Target, a Bradyrhizobium transposase (possibly a single domain): MPNAIELIVNGYVRLNDRAALDDLRMQRRKLAVDLKARTGFDCRATLQEIEEDIIVIEIGLAQLDGAATT

Starting minibinder, 93 residues: SRKELNEIKEDVIKALQIIAEETDDPELKKLAEKAVKLAKEFDGSNPDEFIKKFEMLQKEFKATVKEPSPYAFEFAAAIRLMIAIVKEMKKLN

A model of the two together, with the target as the first chain:
Amino acid sequence: MPNAIELIVNGYVRLNDRAALDDLRMQRRKLAVDLKARTGFDCRATLQEIEEDIIVIEIGLAQLDGAATT
Amino acid sequence: SRKELNEIKEDVIKALQIIAEETDDPELKKLAEKAVKLAKEFDGSNPDEFIKKFEMLQKEFKATVKEPSPYAFEFAAAIRLMIAIVKEMKKLN
């Protein structure tokens, strides 16, 4: 069963909404930076999930680029 | 196409259901369940009202879910995607 981020990214790919995927990636990158800057709080599991989400988003962006060629 | 938009809408509902089932945050769980209910009730007849309801969910999310988490991001992205879907449906009419 696909996880929630895969369903959402696929939805944006099907809408051909690259700008939304770029924004989602930027939002997650910004949050990862913010969480890494926090002291006294262990965010390692959350950061790993954010990085995995970025990978899913980047796969979606590649699908948009590949779909445009055909 | 309207068929494709409906398929994406169903996938967003599935994503919101997963969030509701798996989150440890009780406030996010409540919001995801409310989003699922609203999305399942939507029949296409009043897209502006639906967008407004989902925009209110965005406001409730910002007011009640303060701690960043992967499911919180997925919820925010799902709500935004649902609004985008309904806006695209309006263009087809």

The site was mostly helical, with a largely nonpolar patch (target A4, I5, L7, I8, G11, Y12 and L15) and charged residues nearby (target R14, R28, E49 and D53). The binder met it with helices 1 and 4 and the loop before helix 4. All structures and outcomes here were computed, not measured. Each variant was made from, and compared with, the best design so far, called the baseline.

## Variant 1: D11E/E67I

Binder D11 in helix 1 lay against target L7, while loop residue E67 had no steady partner. The variant ranked about level with the baseline and was not kept. E11 still met target L7 and I67 found no partner, so neither swap added a contact.

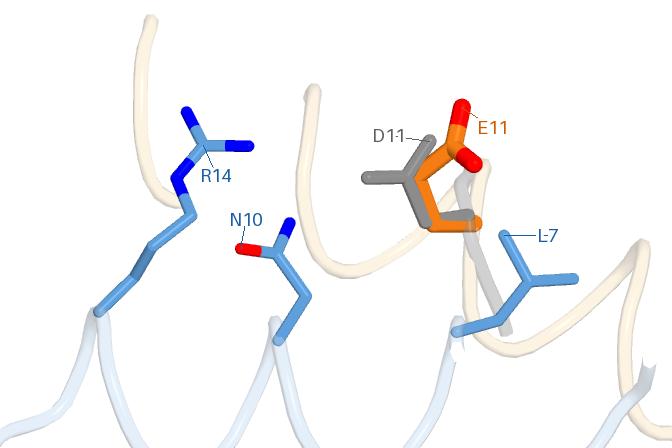
D11E beside target L7, N10 and R14, with the old side chain gray, the new one orange and target residues blue. Each close-up shows one of several predicted models, with close polar atoms joined by dashes; the text goes by what most predictions agree on, which may be fewer bonds.

## Variant 2: F73E/I85V

In binder helix 4, F73 rested on target R28, L31 and I50, and I85 grazed target L15. Predicted affinity increased, and both swaps entered the baseline. E73 lay against target Q27, V85 still grazed target L15, and binder P70 gained target L31. An acid may suit the neighborhood of target R28 better than an aromatic ring, though neither swap was tested alone.

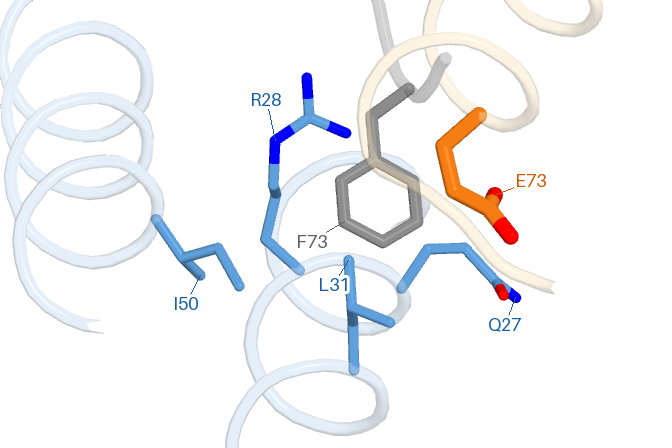
F73E among target Q27, R28, L31 and I50.

## Variant 3: L5Y/D11N

In helix 1, binder L5 brushed target L15 and D11 touched target L7. The ranking hardly moved, so the baseline stood. Y5 made fuller contact with target L15, to no evident benefit. N11 kept target L7, suggesting that this contact did not need a charge.

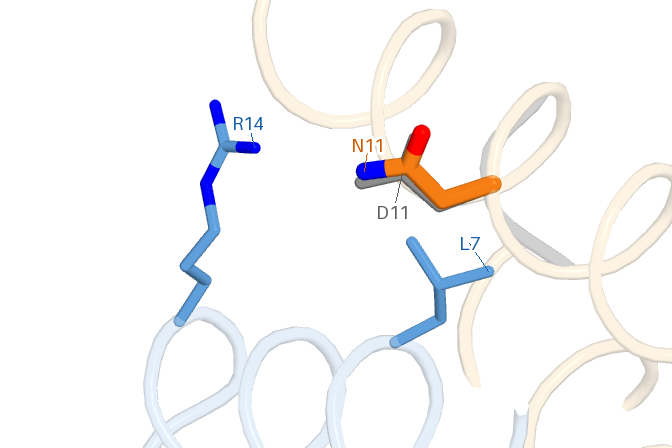
D11N near target L7 and R14.

## Variant 4: Y71H/E74K

Binder Y71 in helix 4 had no steady contact. E74 touched target I5 and I8 and formed a salt bridge with target R28, but sat near the like charge of target D53. The modelled interface improved, and both swaps were kept.

K74 retained the nonpolar contacts and bridged to target E49 and D53, while H71 only skimmed target E49. Binder P70 and A77 also gained packing. Replacing repulsion with attraction probably helped, although H71 may have contributed.

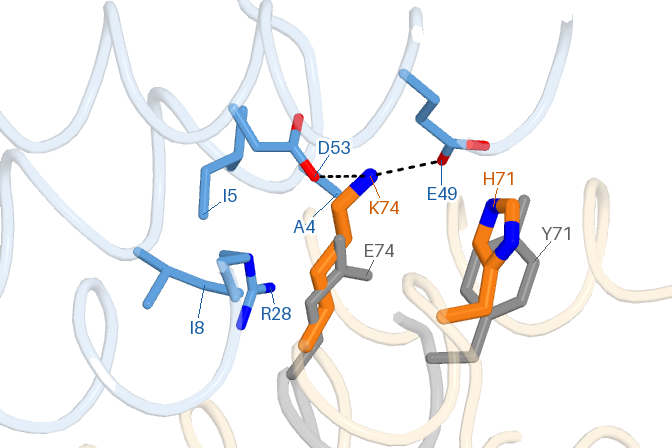
E74K and Y71H with target I5, I8, R28, E49 and D53.

## Variant 5: E67D/P70A

In this baseline, binder E67 formed a salt bridge with target R38, and P70, early in helix 4, nestled against target L31, T46, E49 and I50. The variant scored below the baseline and was dropped. D67 lost the bridge, and A70 had only a backbone hydrogen bond to target R28. Both smaller side chains probably fell short of their former partners.

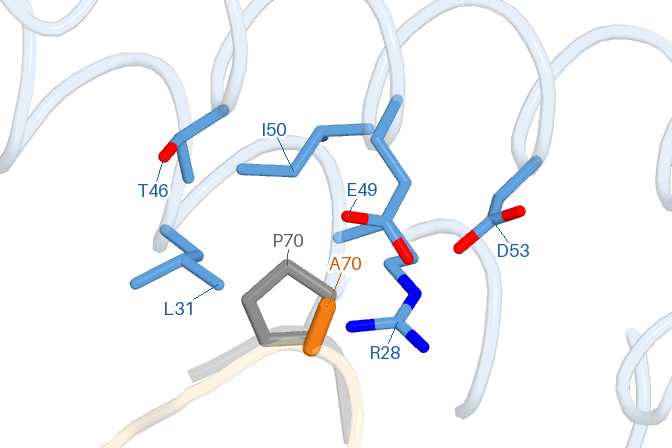
P70A with target R28, L31, T46, E49 and I50.

## Variant 6: A15F/A78W

Binder A15 in helix 1 sat against target A4, L7 and I8, and A78 in helix 4 against target I8. Predicted affinity decreased sharply, and the pair was discarded. F15 touched target A4 and L7, and W78 reached those and target I8, but binder D11 lost target L7 and binder I18 lost target N3 and A4. The large rings likely wedged helix 1 away from the target.

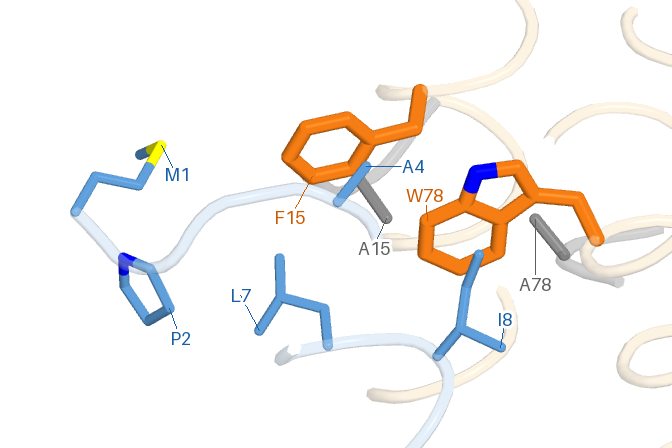
A15F and A78W facing target A4, L7 and I8.

## Variant 7: K14V/R80L

Binder K14 in helix 1 just reached target L7, while R80 in helix 4 lay on target A20 and paired with target D23. This variant ranked lower and was set aside. V14 settled against target L7, but L80 merely brushed target Y12. Losing the arginine's reach and charge plausibly outweighed the added packing.

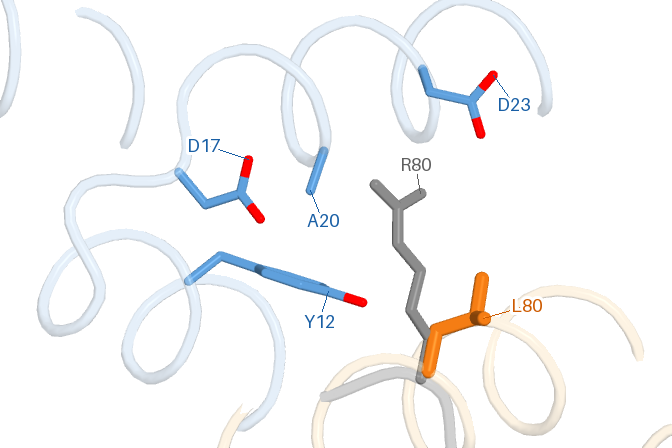
R80L near target Y12, D17, A20 and D23.

## Variant 8: E73D/K74N

Binder E73 touched target Q27 and L31 and bridged to target R28. K74 touched target I5 and I8 and bridged to target E49 and D53. Together the swaps were expected to enhance affinity, and they were carried forward.

D73 kept only the bridge, while N74 touched target I8 and hydrogen-bonded to target R28. Binder R80 gained packing with target Y12 and a salt bridge with target D17. A neutral amide may fit between target R28 and D53 better than either charge, though the two swaps were not separated.

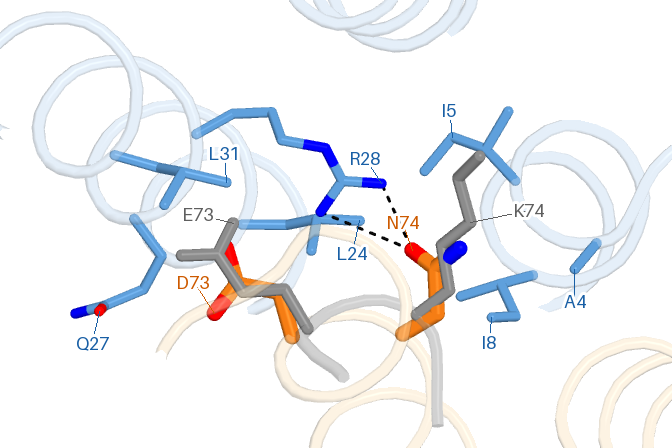
K74N and E73D with target I5, I8, Q27, R28 and L31.

## Variant 9: D73E/A84Q

Binder D73 held just its bridge to target R28, and A84, farther along helix 4, grazed target L15. The variant scored above the baseline and replaced it. E73 kept the bridge while lying against target Q27, R28 and L31, and Q84 leaned on target L15. Binder P68 and P70 regained target L31 and E49, respectively, and binder R80 hydrogen-bonded to target Y12. Extra reach at either swapped position could explain the gain.

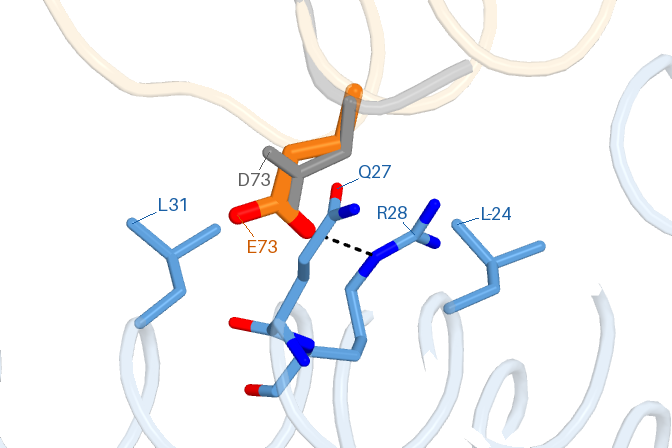
D73E beside target L24, Q27, R28 and L31.

## Variant 10: I8L/E73Q

The binder's I8, in helix 1, touched target R14 and L15, while E73 spanned target Q27, R28 and L31. Predicted affinity was essentially unchanged, and neither swap was kept. L8 added target G11, but binder E4 lost its packing and salt bridge with target R14. Q73 hydrogen-bonded to target R28 and the backbone of target Q27, perhaps compensating for its own lost bridge.

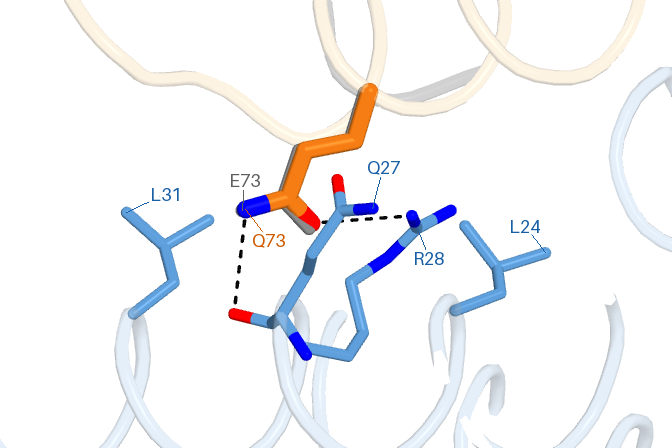
E73Q beside target L24, Q27, R28 and L31.

## Variant 11: E7D/A78S

Binder E7 in helix 1 paired with target R14, and A78 rested on target I8. The variant scored about even with the baseline, which stayed. D7 preserved the salt bridge, while S78 touched target I8 only lightly. Serine was probably small enough to be tolerated.

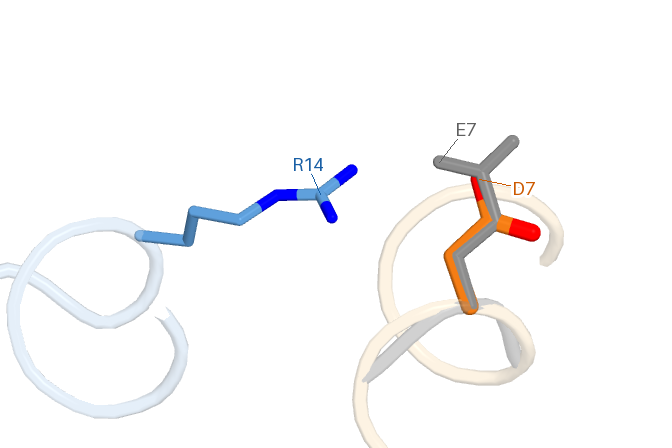
E7D next to target R14.

## Variant 12: I18Q/A78W

Binder I18 in helix 1 covered target N3 and A4, and A78 met target I8. The modelled interface deteriorated greatly, and both swaps were dropped. Q18 only skimmed target M1. W78 contacted target L7 and I8, while binder D11 and A15 lost target L7 and A15 also lost target A4. As in variant 6, tryptophan seemed to displace helix 1, though losing I18 may also have mattered.

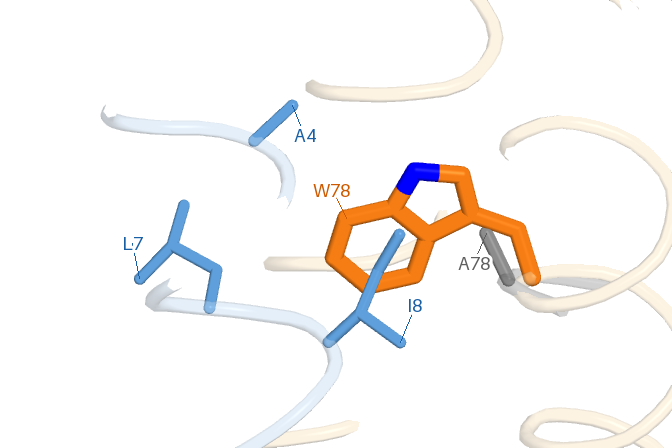
A78W facing target A4, L7 and I8.

## Variant 13: E67P/E73D

Binder E67 bridged to target R38, and E73 lay across target Q27, R28 and L31. The pair was expected to reduce affinity and was not adopted. P67 had no steady contact, and D73 kept only the bridge to target R28. Binder P68 and P70 lost target L31 and E49, as in variant 8. That earlier gain may therefore have come despite D73, although the lost bridge to target R38 could also explain this decline.

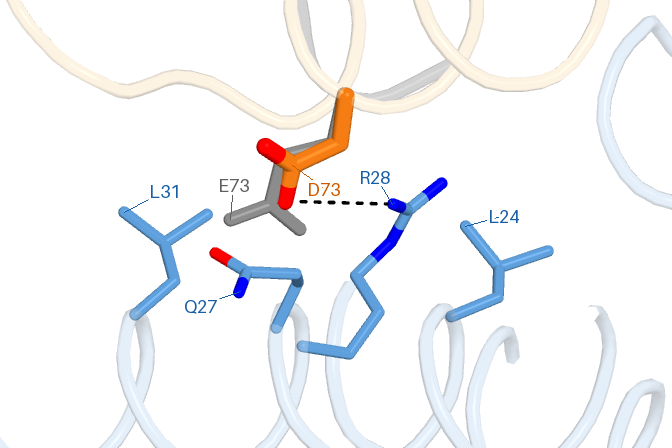
E73D beside target L24, Q27, R28 and L31.

## Variant 14: D11E/E73Q

Binder D11 touched target L7, and E73 carried the salt bridge to target R28. The modelled interface neither improved nor deteriorated appreciably, so the baseline remained. E11 kept target L7, and Q73 again hydrogen-bonded to target Q27 and R28. Both appeared to be workable substitutes.

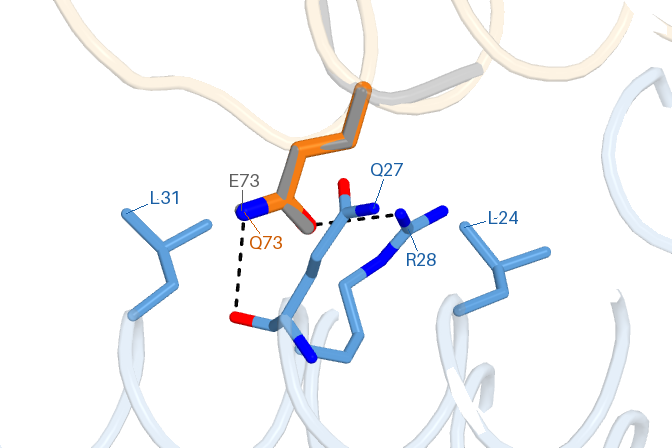
E73Q with target Q27, R28 and L31.

## Variant 15: K40R/E73Q

Binder K40 in helix 2 had no steady target contact, whereas E73 engaged target Q27, R28 and L31. The variant ranked alongside the baseline and was not retained. R40 found no partner either, and Q73 repeated its hydrogen bonds, again suggesting that position 73 did not require a charge.

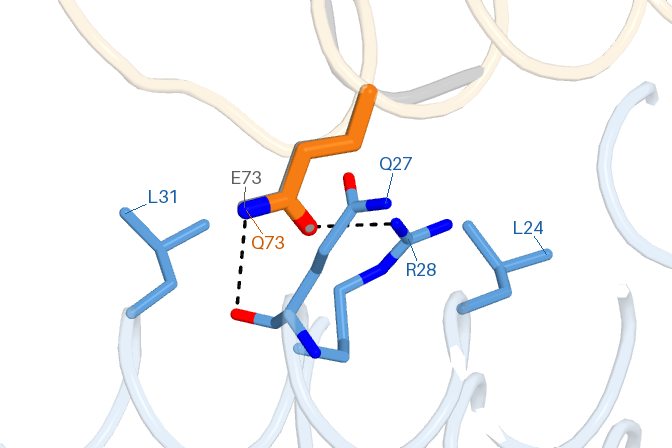
E73Q near target L24, Q27, R28 and L31.

## Variant 16: A78M/V85M

Binder A78 sat on target I8, and V85 brushed target L15. The variant ranked far lower and was discarded. Each methionine kept its predecessor's contact, but binder A15 lost target I8, binder I18 lost target A4, and binder R80 lost its hydrogen bond to target Y12. Even a flexible side chain was probably too bulky at 78, though V85M was not tested separately.

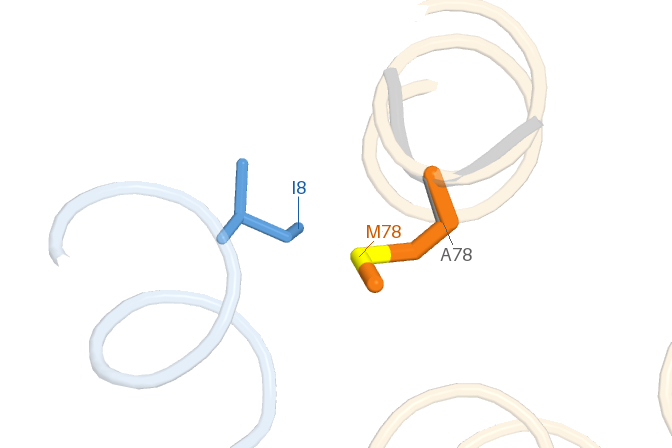
A78M against target I8.

## The resulting design

Variant 9 was the best design and ranked far higher than the start, from which it differed by Y71H/F73E/E74N/A84Q/I85V.

Its sequence: SRKELNEIKEDVIKALQIIAEETDDPELKKLAEKAVKLAKEFDGSNPDEFIKKFEMLQKEFKATVKEPSPHAENFAAAIRLMIQVVKEMKKLN

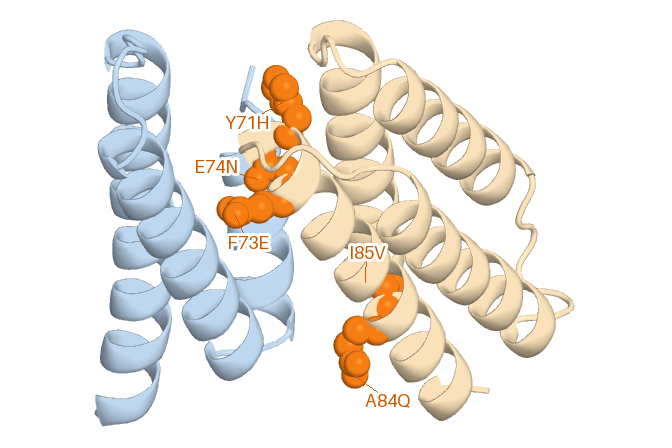
The final complex, with the target pale blue, the binder pale orange and side chains that differ from the start as orange spheres.

The predictions favored close nonpolar packing, with binder I8, A15, I18, A78 and L81 covering the target helix from A4 to L15, and binder P68 and P70 on target L31. Around these, they favored a long polar side chain (E or Q) at binder 73 and a neutral amide at 74, both engaging target R28, with binder Q84 reaching target L15. Complementary charges completed the interface: binder E4 and E7 to target R14, binder E67 to target R38, and binder R80 to target D17.

Binder position 11 tolerated D, E or N, whereas variants that gave up P70, R80 or the E67 salt bridge ranked lower. Because swaps came in pairs, these preferences remain inferences. The clearest thing to avoid was bulk at binder 78: the predictions favored A or S there, and every variant with W or M scored far below its baseline.